Student: The target is an FeS cluster biogenesis domain-containing protein from Paenibacillus, possibly just one domain of it: MQITLDQAAKEMISRQLGDQEGQLRLVYDTEGCGCYGITVLHIVNKPQPHDEKLLNDDFPFWVDPQHAVFYEDQLTLKGEPVTRSFKLSGQSQSYNLNMRLEDQR

The starting minibinder is: SRRAREELREEVVRYLEEFVKASPERRERLLDEFEEFVDDFLRENGFRSKAEALRLLSADEIAEILNQFAKSPEAKEAARLFPRGLPEIAANN

Folding the sequences together gives this model.
Amino acid sequence: MQITLDQAAKEMISRQLGDQEGQLRLVYDTEGCGCYGITVLHIVNKPQPHDEKLLNDDFPFWVDPQHAVFYEDQLTLKGEPVTRSFKLSGQSQSYNLNMRLEDQR
Amino acid sequence: SRRAREELREEVVRYLEEFVKASPERRERLLDEFEEFVDDFLRENGFRSKAEALRLLSADEIAEILNQFAKSPEAKEAARLFPRGLPEIAANN
């Protein structure tokens, strides 16, 4: 499974990282009483012990393998600087058109 | 809604089990049959939309079901394609 970033996404993530080290984590956030979840992007110090790495040339990227079943094998992450959000999509569908980046370091 | 939730879960599992073993042509028919089931299920239980009915199953329950059958690359793709309508609500909000 791999994720390809456009230039806007690379710049937005680099700006949020700043001088501090960090790794990226795709999180399928489930509500405690909700019946569905939403994908968000986290900056973390370390991945969870069971996380699997996504192929990516720009940043260390991770995903929970239990939730990876929701995603296509080839993902694209596009940055939207005006709204400070991201678009996550695959070859045949979109997963989140207004995805948040949350710094959890 | 406890009985309705259990019925929906059981039928998702049943259709998915057949879907991952099926040929591409049979998979298309299974999707049509599952959509007919969902349509009947909506009417029988008074739901107005697929979105409302799908809230009976949580994202973690759907992931658990999918992972029961995602044992190979082909099975993973089939599992992802079959219940895609179930988790699409979050993607299309």

Where is the site?

Tutor: It spans the target's strand residue Y28, the helical stretch Q66 to F70, and loop residues T30, C33 to G37, D64, Y71, E72, S92, Q93 and Y95. All structures here are computed, and each effect comes from comparing modelled interfaces rather than from measurement.

Student: Should R84A, in the binder's helix 5, be avoided?

Tutor: Yes, predicted binding drops. Neither version settles into a reliable position on the target, so contacts cannot explain why.

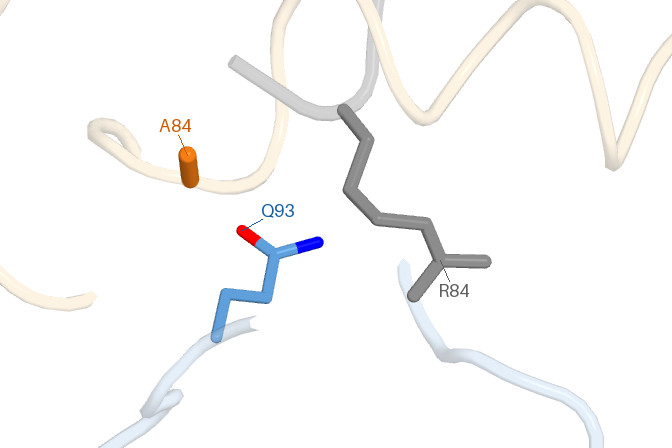
R84A near target Q93, with the old binder overlaid on the new pose; old side chains are gray, new ones orange and target residues blue. Only one of the repeated predictions is pictured each time, with dashes for its possible hydrogen bonds; a bond that most other predictions lack is treated as absent in the text.

Student: Does P87Q, in the same helix, hurt or help?

Tutor: It helps predicted binding and enters the working design. The binder now finds a defined position, with Q87 brushing target Y36, G37 and I38. Such light contact suggests the benefit may lie in removing a helix-disrupting proline.

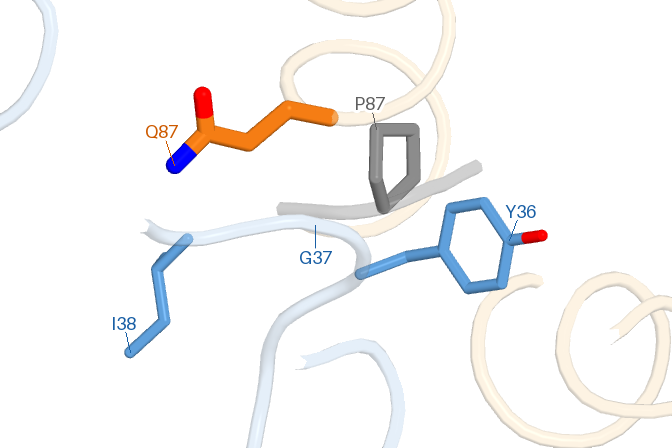
P87Q beside target Y36, G37 and I38, with the old binder overlaid on the new pose.

Student: Is the loop swap L57V tolerated without loss of affinity?

Tutor: No, predicted affinity falls. L57's backbone hydrogen-bonds to target Y36, whereas the valine version has no dependable placement. Branching near the backbone may disturb the loop.

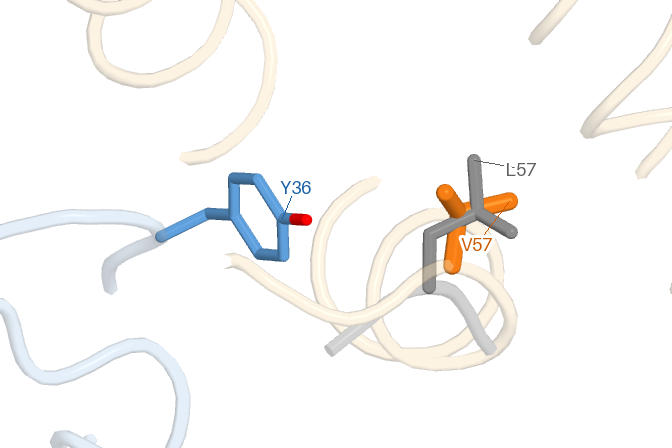
L57V near target Y36, with the variant overlaid on the earlier pose.

Student: Should P83F, in helix 5, be avoided?

Tutor: No, it greatly boosts predicted binding and is kept. Proline touches target F70, while phenylalanine also reaches Y28 and Y36, plausibly completing an aromatic cluster. Binder K76 gains contact with target V69, and binder R80 a hydrogen bond to Q93, though binder L54 and R55 lose their hold on the loop around Y36.

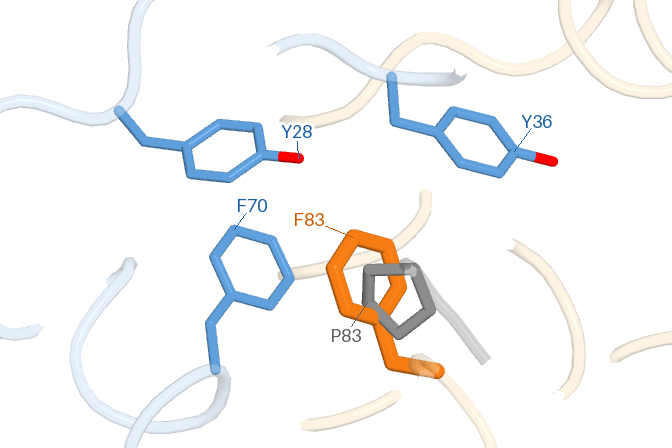
P83F among target Y28, Y36 and F70.

Student: Does A63Y/R80W hurt or help?

Tutor: It hurts predicted binding badly. A63, in helix 4, rests against target F70; R80, in helix 5, lies along target F70, Y71 and E72 and bonds to Q93. With both bulky replacements the placement becomes uncertain, and either could be responsible.

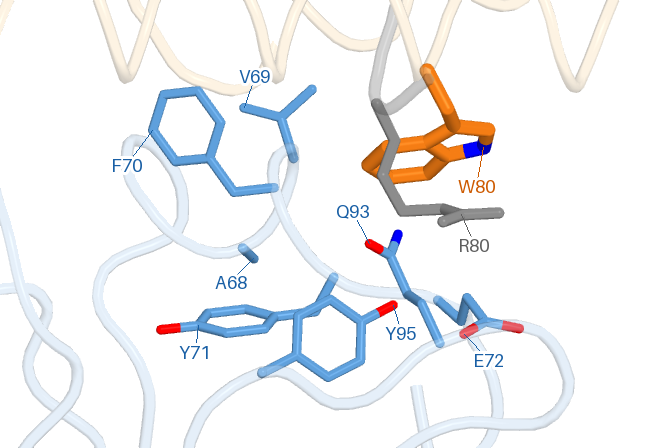
R80W near target A68 to E72, Q93 and Y95.

Student: Is E88Q, in helix 5, tolerated?

Tutor: Yes, with predicted affinity about unchanged. Neither side chain makes lasting contact with the target, and the working design keeps E88.

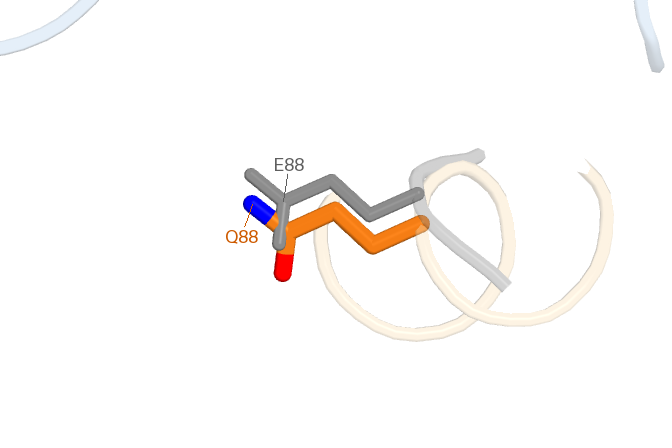
E88Q, with no target residue close enough to draw.

Student: Should I62L/R80I be avoided?

Tutor: Yes, predicted binding plunges. Either residue at binder position 62, in helix 4, touches target Y36. I80 keeps target Y71 and E72 but loses F70 and the Q93 bond, while binder K76 gains a bond to Y71's backbone. Losing arginine looks costly, but this step cannot separate the swaps.

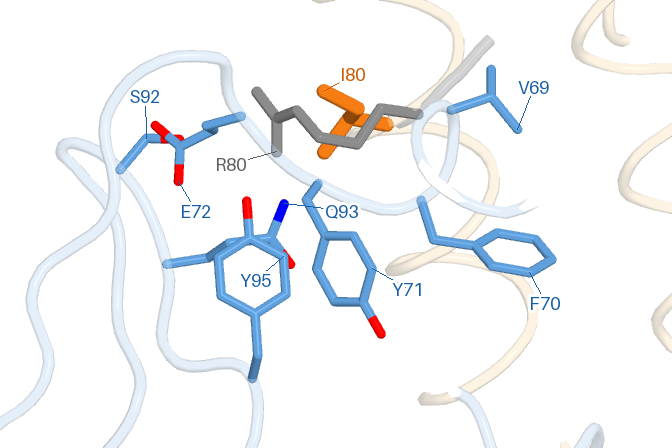
R80I near target V69 to E72, S92, Q93 and Y95.

Student: Does L66A, in helix 4, hurt or help?

Tutor: It hurts greatly in the prediction. Alanine still meets target V69 and F70, and binder L54, I62 and Q87 even gain contacts. The contacts alone don't explain the loss, but leucine probably covers that hydrophobic patch more fully.

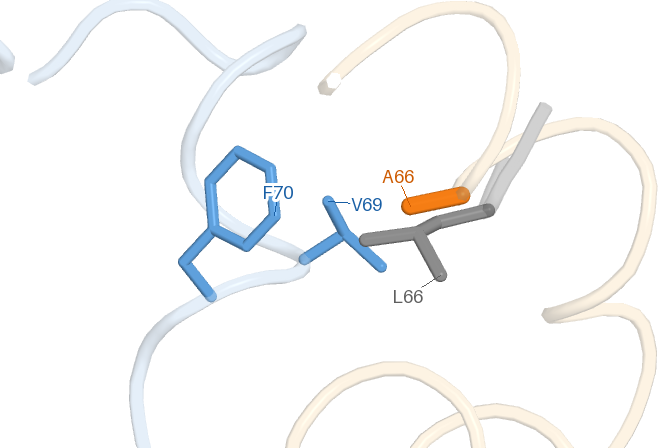
L66A against target V69 and F70.

Student: Is I89M, in helix 5, tolerated?

Tutor: Yes, computed affinity hardly moves. Neither residue consistently reaches the target, and I89 stays.

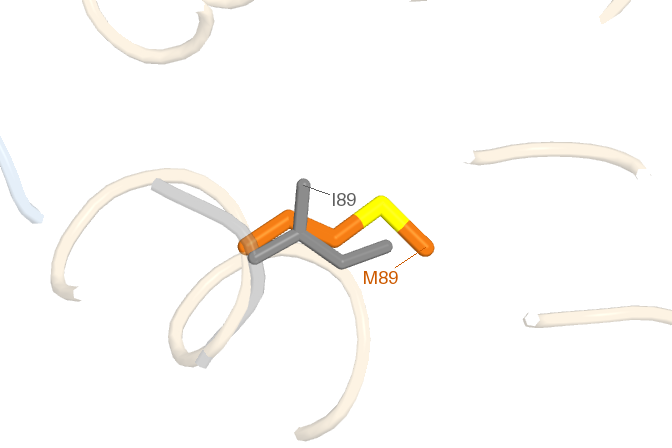
I89M, with no target residue within drawing range.

Student: Should K76E, also in helix 5, be avoided?

Tutor: Yes, predicted binding drops steeply. Lysine leans on target V69 and forms a salt bridge with target D73. With glutamate the binder has no clear position, perhaps because attraction becomes repulsion.

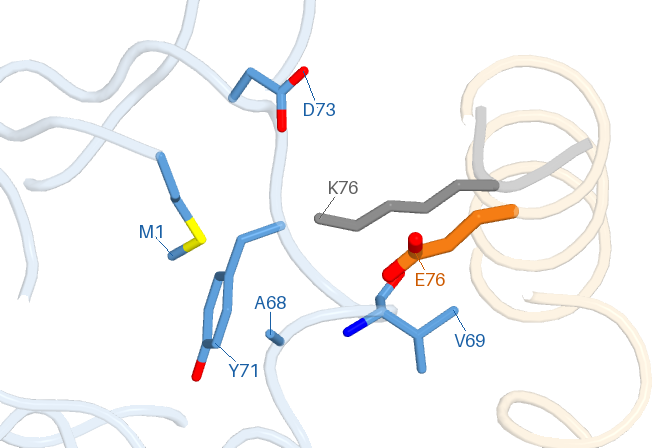
K76E near target V69 and D73, with the variant overlaid on the earlier pose.

Student: Does R55K/A59I hurt or help?

Tutor: It helps predicted binding, and both swaps join the working design. In helix 3, K55 trades arginine's bond to the backbone of target G34 for bonds to the backbone of C33 and C35, and touches Y36. In helix 4, I59 extends alanine's contact with target Y28 to T30 and F70. Binder L54 and A90 also meet Y36, although binder D60 comes near the like charge of target D64. Neither swap can take sole credit.

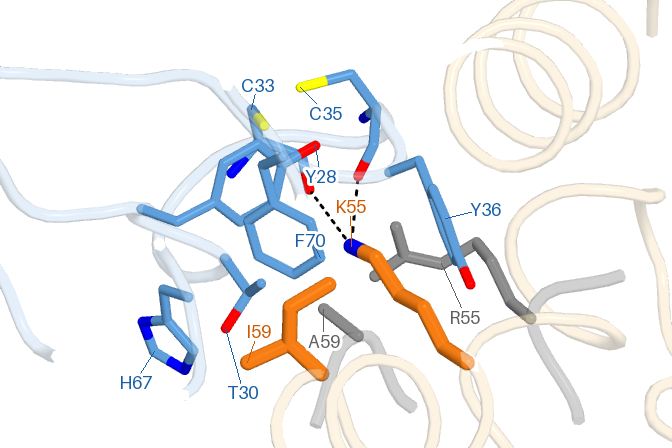
R55K/A59I with target Y28, T30, C33, C35, Y36, H67 and F70.

Student: Is A79M/F83H, in helix 5, tolerated?

Tutor: No, much predicted affinity is lost. Binder position 79 only grazes target V69 either way. H83 keeps target Y28 and F70 but releases Y36, which binder L86 now touches. The smaller, more polar ring may suit the cluster poorly, though methionine could contribute.

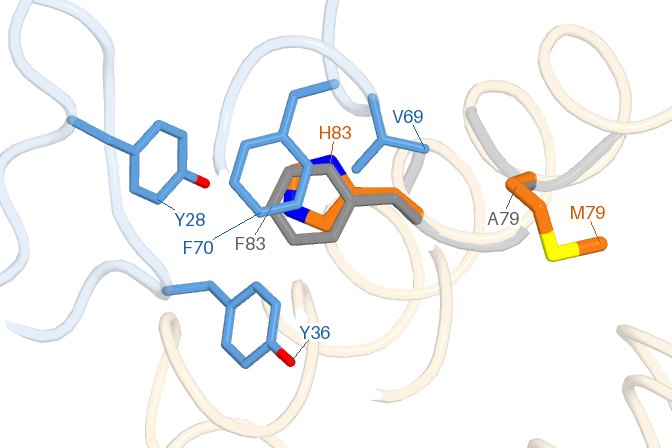
A79M/F83H with target Y28, Y36, V69 and F70.

Student: Should D60E/R80V be avoided?

Tutor: Yes, modelled binding drops. E60, in helix 4, keeps the bond to target H67, lies against it and escapes D64's charge. V80 retains only Y71 of arginine's target partners, while binder K76 bonds to Y71's backbone. The loss at 80 seems the likelier cause, without being isolated.

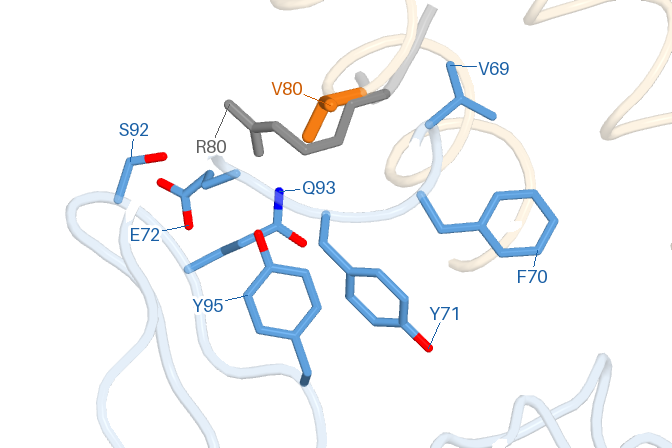
R80V near target V69 to E72, S92, Q93 and Y95.

Student: Does R84Y hurt or help?

Tutor: Neither, by prediction, so R84 stays. Tyrosine keeps arginine's contact with target Q93, adds F70 and Y95, and bonds to F70's backbone; binder Q87 also bonds to target G37's backbone. Why these additions bring no gain is unclear.

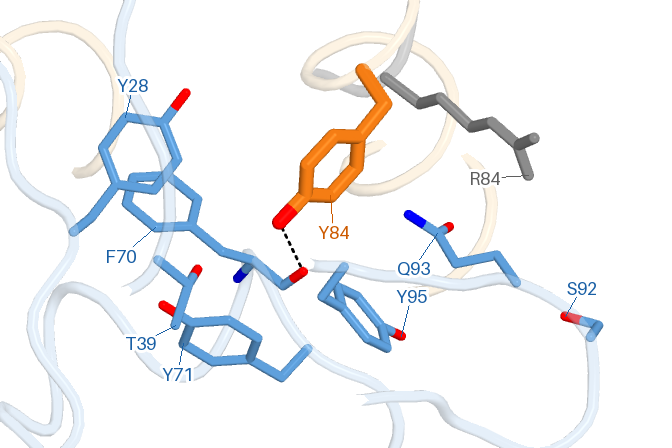
R84Y near target F70, Q93 and Y95.

Student: Is A63V tolerated?

Tutor: No, predicted affinity falls sharply. Valine adds target Q66 and H67 to alanine's F70 contact, but binder D60 moves away from target D64 and loses its H67 bond. The space probably suits only a small residue, which would also fit the earlier result with tyrosine.

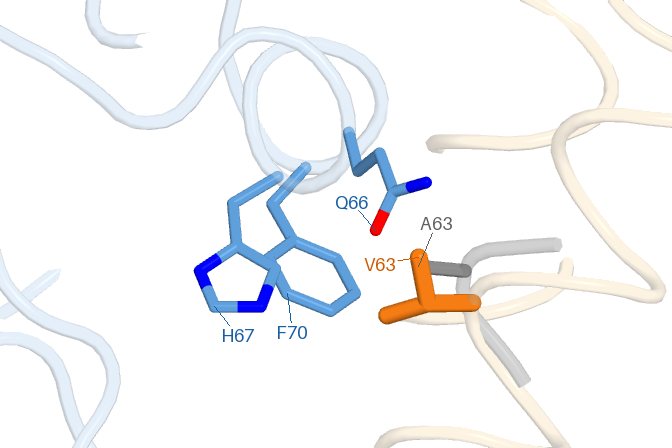
A63V against target Q66, H67 and F70.

Student: Should R29E/F83N be avoided?

Tutor: Yes, expected binding declines. Binder position 29, in helix 2, makes no steady target contact either way. N83 keeps target F70 and hydrogen-bonds to Y36, but gives up the snug fit against Y28 and Y36. Binder I62 gains target F70, and binder R84 a bond to S92's backbone. Losing the ring is the likelier cause, though the swaps come together.

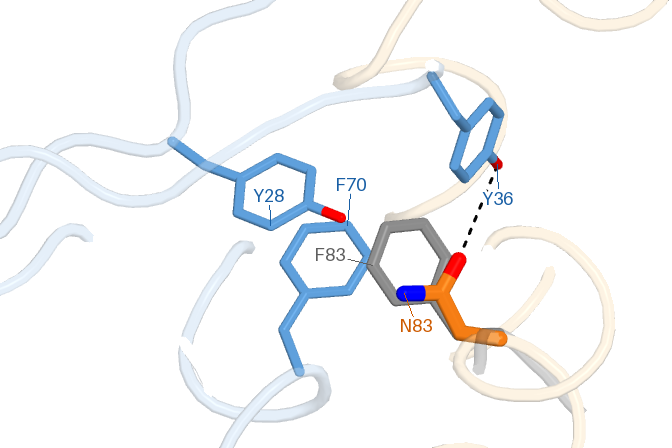
F83N among target Y28, Y36 and F70.

Student: Does R80S hurt or help?

Tutor: It hurts predicted binding. Serine still bonds to target Q93 but no longer reaches F70, Y71 or E72. Binder I59 gains target Y36, binder R84 bonds to S94's backbone, and binder D60 leaves D64's charge, yet these don't compensate. Alongside the other swaps at 80, this suggests arginine's long, flexible reach matters beyond that hydrogen bond.

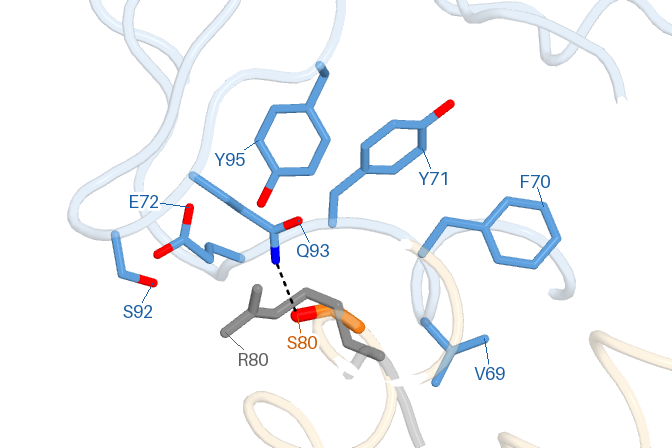
R80S near target V69 to E72, S92, Q93 and Y95.

Student: Which design is best overall?

Tutor: The one carrying R55K/A59I/P83F/P87Q, with a confidently modelled interface and far better predicted binding than the start: SRRAREELREEVVRYLEEFVKASPERRERLLDEFEEFVDDFLRENGFRSKAEALKLLSIDEIAEILNQFAKSPEAKEAARLFFRGLQEIAANN

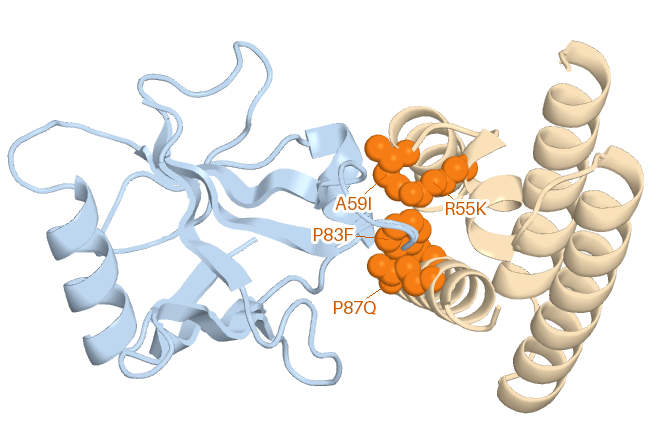
The final complex, with the target pale blue, the binder pale orange and changed side chains as orange spheres.

Student: What does this target want from a binder?

Tutor: The predictions favor hydrophobic cover for target Y28, Y36, V69 and F70, supplied by the binder's aromatic F83, aliphatic I59 and L66, and small A63. Around that core they favor binder R80 stretching along target F70 to E72 and bonding to Q93, K76 near V69 and D73, and K55 bonding to the C33 and C35 backbone, though K55 and I59 are supported only as a pair. In the final model, binder Q87, D60 and N67 add hydrogen bonds to target Y28, H67 and the Q66 backbone, respectively.

On the binder, the predictions argue against proline at 83 or 87, valine at 57, bulk at 63, shrinking 66, a negative charge at 76, replacing R80, and probably polar residues at 83. Extra contacts alone do not guarantee better predicted binding.